The target is 3-dehydroquinate dehydratase from Paenibacillus, possibly just one domain of it: MKTMISLQNKIIPVYLNESNNKKALDKLGEVLNRKLETGKTAVKNCIRSLISVEISGSEATLHAINEKDTLTISLY

The starting binder is a nanobody (VHH): EVQLVESGGGLVQAGGSLRLSCAASGRTSSIYDIGWFRQAPGKERTFVARIEWSGGSTYYADSVKGRFTISRDNAKNTVYLQMNSLKPEDTAIYYCAASTTYGGVLIWSYWGQGTQVTVSS

Folding the sequences together gives this model.
Amino acid sequence: MKTMISLQNKIIPVYLNESNNKKALDKLGEVLNRKLETGKTAVKNCIRSLISVEISGSEATLHAINEKDTLTISLY
Amino acid sequence: EVQLVESGGGLVQAGGSLRLSCAASGRTSSIYDIGWFRQAPGKERTFVARIEWSGGSTYYADSVKGRFTISRDNAKNTVYLQMNSLKPEDTAIYYCAASTTYGGVLIWSYWGQGTQVTVSS
Repeated sequence: MKTMISLQNKIIPVYLNESNNKKALDKLGEVLNRKLETGKTAVKNCIRSLISVEISGSEATLHAINEKDTLTISLY
Repeated sequence: EVQLVESGGGLVQAGGSLRLSCAASGRTSSIYDIGWFRQAPGKERTFVARIEWSGGSTYYADSVKGRFTISRDNAKNTVYLQMNSLKPEDTAIYYCAASTTYGGVLIWSYWGQGTQVTVSS
């Protein structure tokens, strides 16, 4: 299952492993926007350079353009 | 919950025009953006166009700029995609999507079932 996010007009795919991930999707935007506002510099840089996101259960794995910037976050 | 229903797809000759509609219902006051995506057989779903619900700003993929126009009828909670100068490579299932996330990151949480557009040579 796949959907999309937009950041600064860049379109980034979100891959979902389960069909019942609507709550996780709603939370993804909230969490990413909060971390862009108040998060640590490394986390902000990861979000700004995202190439894909994977959601499994209540966790999101952020894949950045530099593969060493993979980060897993809890959504709820 | 937000529900999206696409309509207006069909078969059209190359060089022709078609207008797609996306009717939004449910908690439409929570929508920040409506967008169109498309998926050709065997290909990844790709962005086509989006419109900001409140301010009306529009954004387009490079491959459709100058040919496609996205617009909104606020009175009907409906977004339109006017597709002109259609090419066979525009053939795809077109999906309407909505984002209810405010901020610099938009999450496309709601999707329609899609409408087929086929452009014959």

The site combines a helical surface of the target, running from K22 to E37, with strand residues K2 to L7, I11 and Y15, and loop residues Q8 and N9. Numbering is sequential along each chain, with no antibody scheme. Every structure and every effect on binding described here comes from computation, and none has been measured. Each mutant makes one swap in the template, meaning the best design so far, and is compared with it.

Problem: The starting nanobody cannot be placed reliably on the target, so Y102, in its CDR3 loop, has no known partners. What does Y102N do?

Solution: Predicted binding stays about the same, and the template is kept. The backbone of N102 hydrogen-bonds to the target's N33, but trading the aromatic ring for a small amide brings no clear advantage.

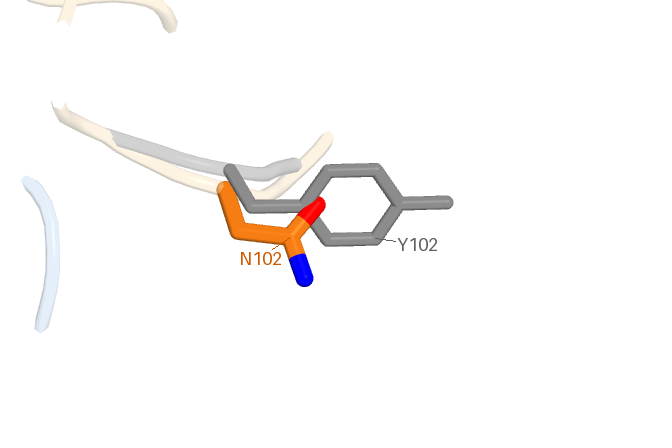
Y102N, with the old side chain in gray and the new one in orange; target residues, blue in these close-ups, are too distant to appear here. These views use one predicted model apiece and draw its polar contacts as dashes; the text counts only contacts that most of the models share.

Problem: I107, also in CDR3, likewise has no contacts that can be assigned. How does the larger, aromatic side chain of I107Y fare?

Solution: The swap is predicted to diminish binding. The nanobody still has no settled position, so there are no contacts to explain the loss.

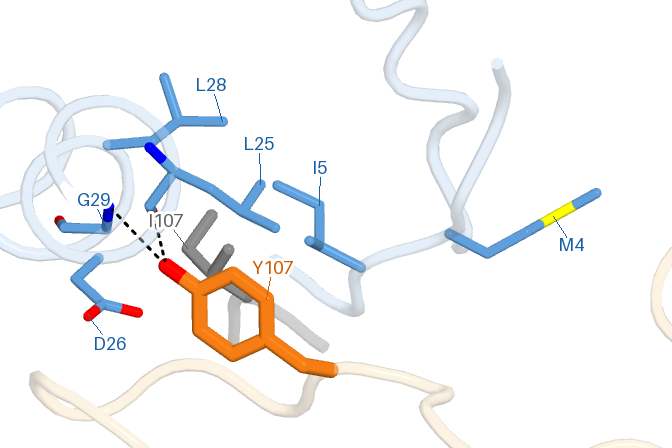
I107Y with the target's M4, I5, L25, D26, L28 and G29.

Problem: L106Q replaces a hydrophobic CDR3 residue, again without defined partners, with a polar one. What follows?

Solution: This mutant is predicted to boost binding and becomes the template. Q106 rests against the target's strand residue S6, and their backbones hydrogen-bond. Leucine has the same backbone groups, so the benefit may be indirect: glutamine perhaps suits a partly exposed spot where the loop lies alongside the strand.

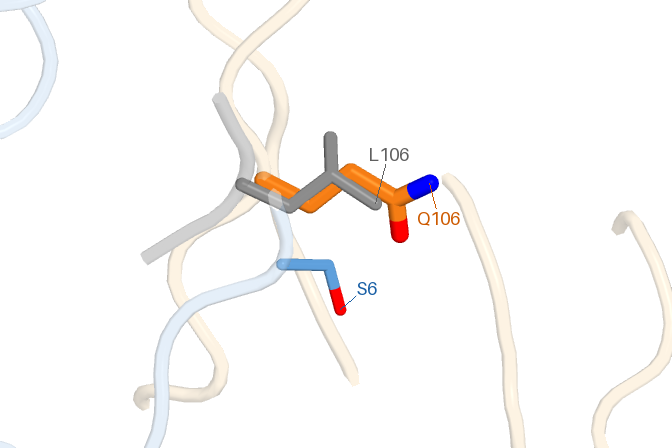
L106Q beside the target's S6.

Problem: The binder's S109 only grazes K22 and D26 on the target helix. What happens with the long, positively charged side chain of S109K?

Solution: A boost in binding is predicted, and the swap is carried forward. K109 lies against both K22 and D26 and forms a salt bridge with D26. Lysine probably supplies the reach and the complementary charge that serine lacks.

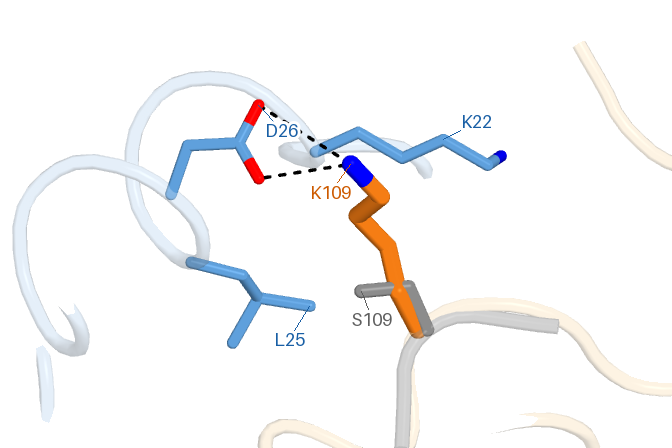
S109K with the target's K22, L25 and D26.

Problem: V105 in CDR3 sits against the target's helical residues L32 and N33. How does V105Y change things?

Solution: It is predicted to diminish binding sharply. The nanobody no longer adopts a dependable pose, which suggests that a tyrosine ring is too bulky for the space valine occupies.

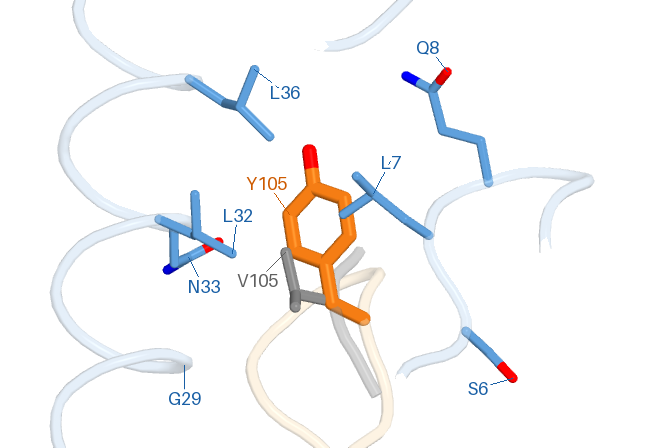
V105Y among the target's S6, L7, Q8, G29, L32, N33 and L36.

Problem: V105I adds a single carbon to the same valine, which touches the target's L32 and N33. Does that matter?

Solution: Modelled binding is essentially unchanged, so valine stays. I105 keeps those partners and also reaches the target's L36. The position seems to tolerate a slightly larger branched hydrophobic residue without rewarding it.

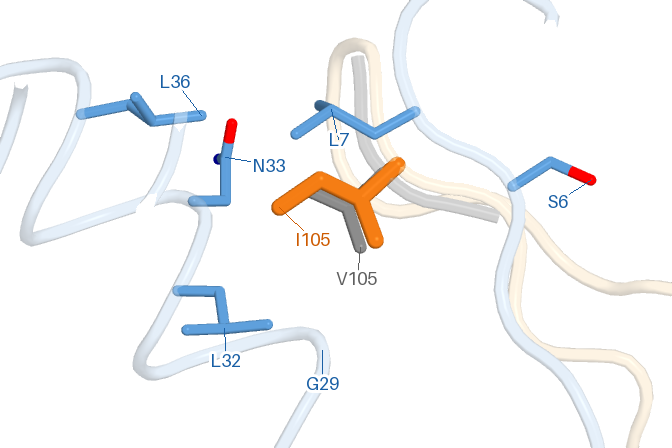
V105I with the target's L32, N33, L36 and their neighbours.

Problem: In the current template, the binder's I107 contacts I5 on the target strand and L25 and G29 on the helix. What comes of removing a carbon with I107V?

Solution: The swap is predicted to boost binding, and it joins the template. V107 holds on to I5 and L25 but no longer touches G29. A compact side chain may fit more comfortably between strand and helix, which would also agree with the earlier result for tyrosine.

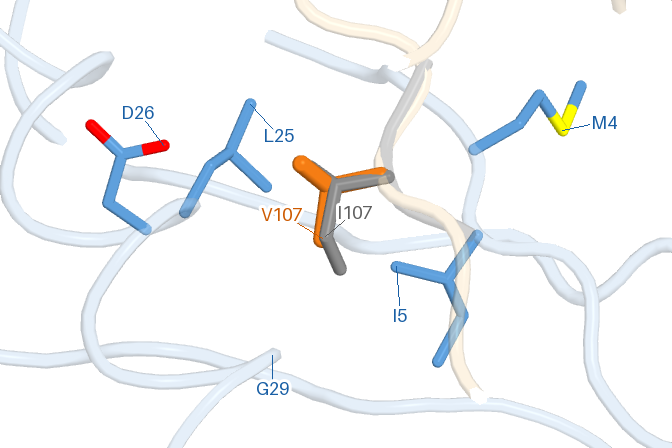
I107V with the target's M4, I5, L25, D26 and G29.

Problem: The binder's Q106 leans on the target's S6 and pairs with it backbone to backbone. What is the effect of Q106F?

Solution: Predicted binding falls steeply. F106 makes the same contacts with S6, so they do not account for the drop. Since both leucine and phenylalanine fare worse than glutamine, one reading is that this position prefers a polar side chain.

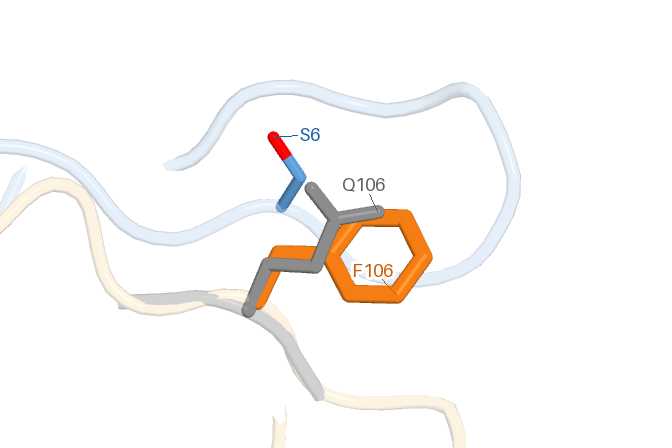
Q106F next to the target's S6.

Problem: V105Q puts an amide where the binder's valine meets L32 and N33 of the target. How does glutamine do here?

Solution: It is predicted to diminish binding greatly, and the nanobody's placement becomes uncertain. Burying a polar group near L32 probably costs hydrogen bonds to water that go unreplaced. Taken with tyrosine and isoleucine, this points to a spot for small, branched hydrophobic residues.

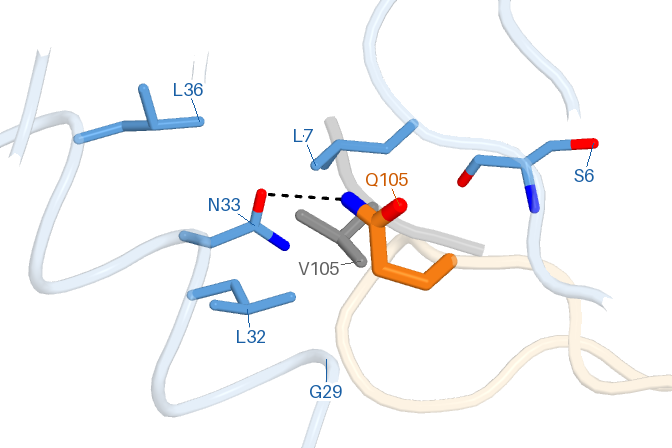
V105Q among the target's S6, L7, G29, L32, N33 and L36.

Problem: G104 in CDR3 hydrogen-bonds through its backbone to the target's N33. What does giving it a side chain, with G104N, do?

Solution: The prediction is a boost in binding, making this mutant the template. N104 retains the backbone bond and adds a side-chain hydrogen bond to N33. Amides can both donate and accept hydrogen bonds, and this pairing plausibly holds the loop more firmly against the helix.

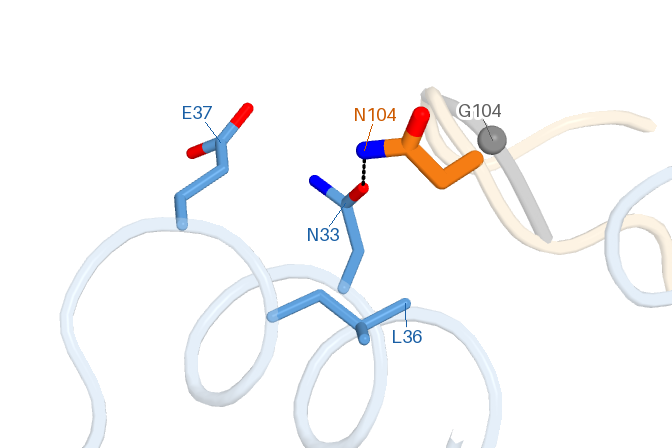
G104N with the target's N33, L36 and E37.

Problem: The binder's W108 nestles against the target's M4, I5 and I11 and hydrogen-bonds to S6, while its backbone bonds to T3 and M4. What does W108K bring?

Solution: A large loss of binding is predicted, and no reliable pose remains. A flexible, charged lysine is probably a poor substitute for a broad ring covering hydrophobic strand residues.

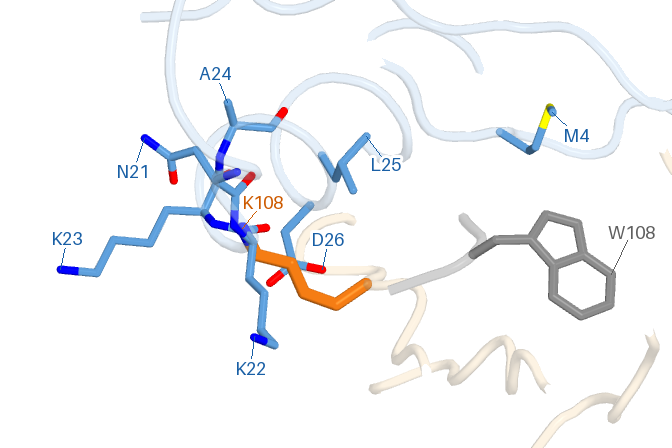
The W108K mutant laid onto the template's pose, with the target's M4 and N21 through D26.

Problem: W108D puts a short, acidic residue in place of that tryptophan, with its contacts to the target's T3 through S6 and I11. How does the opposite charge fare?

Solution: This too is predicted to diminish binding severely. D108 keeps the backbone bonds and still touches M4, but loses I5, I11 and S6. Elsewhere, the binder's F37 parts from I11, and the bonds to N33 from the Y102 backbone and N104 side chain disappear. Backbone pairing alone seems insufficient, and the tryptophan ring may help seat the wider interface.

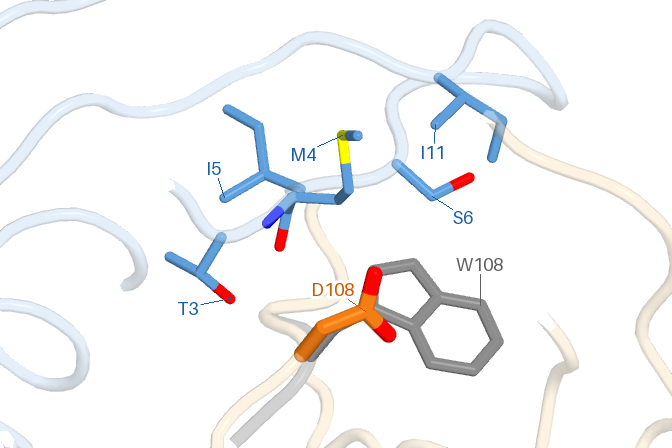
W108D with the target's T3, M4, I5, S6 and I11.

Problem: Y110, at the end of CDR3, lies against the target's K22. What happens with the smaller side chain of Y110V?

Solution: Binding is expected to diminish. V110 has no lasting contact with the target, and the binder also loses the packing of K109 against K22 and of F37 against I11. Tyrosine probably offers the target lysine's carbon chain a flat surface that valine is too short to provide.

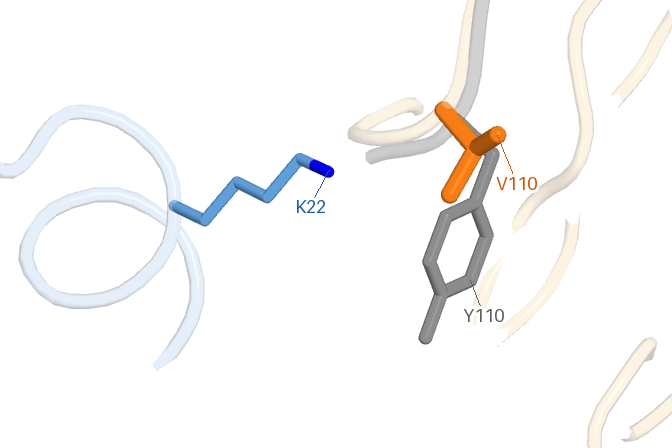
Y110V near the target's K22.

Problem: The binder's V107 touches the target's I5 and L25. With N104 now in place, what does going back to isoleucine with V107I do?

Solution: The reversal is predicted to diminish binding, so valine remains. I107 regains the contact with G29, while the framework residue E44 loses its hydrogen bond to the target's Y15. The extra carbon may nudge the nanobody enough to matter elsewhere.

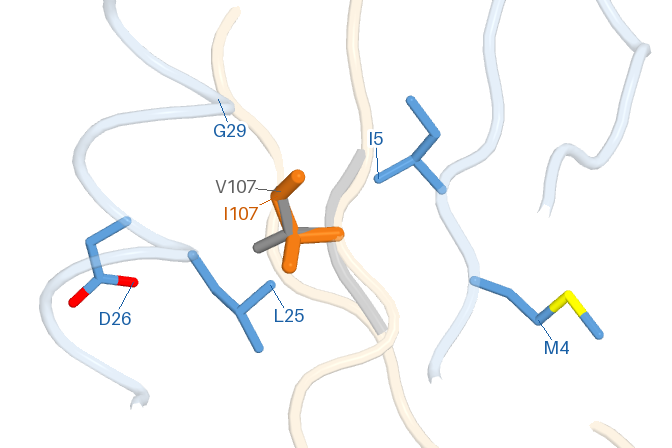
V107I with the target's M4, I5, L25, D26 and G29.

Problem: G103 in CDR3 makes only glancing contact with the target's N33. What is the result of stiffening the loop with G103P?

Solution: Computed binding drops heavily. P103 merely brushes N33 and E37. The binder's Y102 gains packing against N33 and N104 against L36, but Y102 gives up its hydrogen bond and packing with D26, and E44 loses its bond to Y15. Proline likely forbids a loop shape that glycine allows, and the new contacts do not appear to compensate.

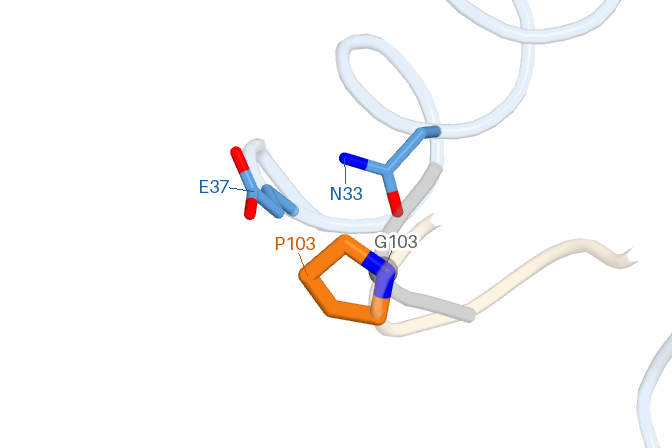
G103P with the target's N33 and E37.

Problem: The binder's K109 lies along the target's K22 and D26, forming a salt bridge with the latter. What if K109Q keeps much of the length but removes the charge?

Solution: The swap is predicted to diminish binding. Q109 hydrogen-bonds to K22 and D26, but the salt bridge and packing are gone, and neighbouring Y110 comes away from K22. Lysine outdoes both serine and glutamine here, which suggests that its charge matters.

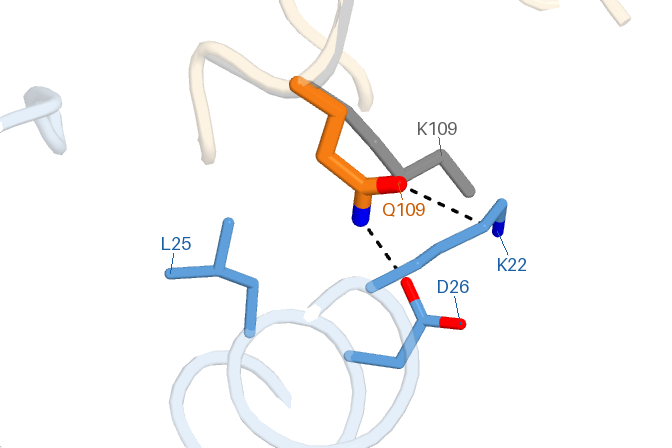
K109Q with the target's K22, L25 and D26.

Problem: In this template, the binder's Y102 covers the target's D26, G29 and E30, hydrogen-bonds to D26, and bonds through its backbone to N33. What does Y102E do?

Solution: It is predicted to diminish binding by a wide margin. E102 loses those contacts and places a negative charge near D26. The binder's E44 and N104 side chains lose their hydrogen bonds to Y15 and N33, and Y110 leaves K22. Repulsion probably compounds the loss of the ring. Neutral asparagine makes little difference at this position, though that comparison involves a template with no settled pose.

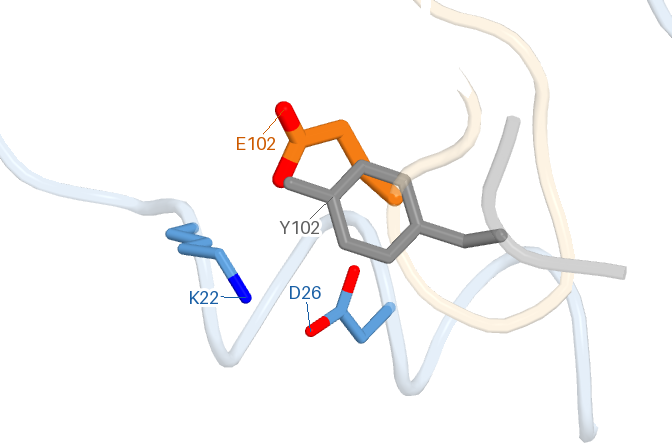
Y102E with the target's K22 and D26, the template laid onto the mutant's pose.

The best design carries G104N/L106Q/I107V/S109K. It has a confidently modelled interface and is predicted to bind far better than the starting nanobody.

Its sequence is: EVQLVESGGGLVQAGGSLRLSCAASGRTSSIYDIGWFRQAPGKERTFVARIEWSGGSTYYADSVKGRFTISRDNAKNTVYLQMNSLKPEDTAIYYCAASTTYGNVQVWKYWGQGTQVTVSS

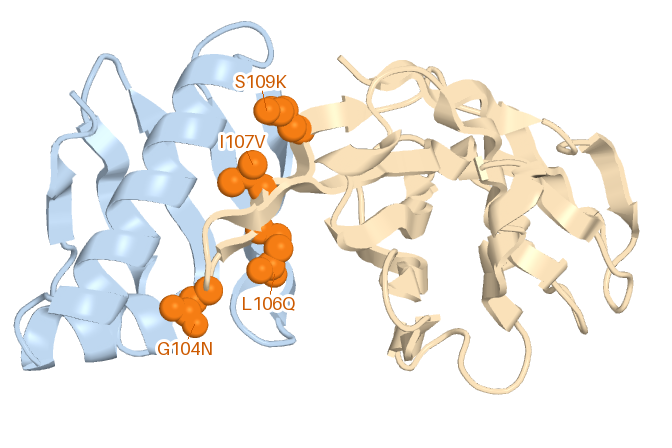
The whole final complex, with the target in pale blue, the binder in pale orange and the side chains that differ from the start as orange spheres.

The predictions favor a CDR3 that engages the target's strand and helix together. On the strand side, binder positions 106 and 108 pair their backbones with the target's S6 and M4. Polar glutamine is preferred at 106, and tryptophan at 108 covers M4, I5 and I11. Compact hydrophobic residues sit between strand and helix: valine or isoleucine at 105, and valine at 107.

Along the helix, the favored binder residues are tyrosine at 102 and lysine at 109 for the target's D26, asparagine at 104 for N33, and tyrosine at 110 for K22, with glycine kept at 103. Outside CDR3, the binder's F37, F47 and W111 meet the M4 and I11 patch, E44 reaches K2 and Y15, R45 bonds to K2, and R50 to N9, although no swap tests their importance.

The predictions disfavor bulk at 105 or 107, a polar residue at 105, a hydrophobic one at 106, a charge in place of W108, proline at 103, a neutral residue at 109, a short one at 110, and a negative charge facing the target's D26.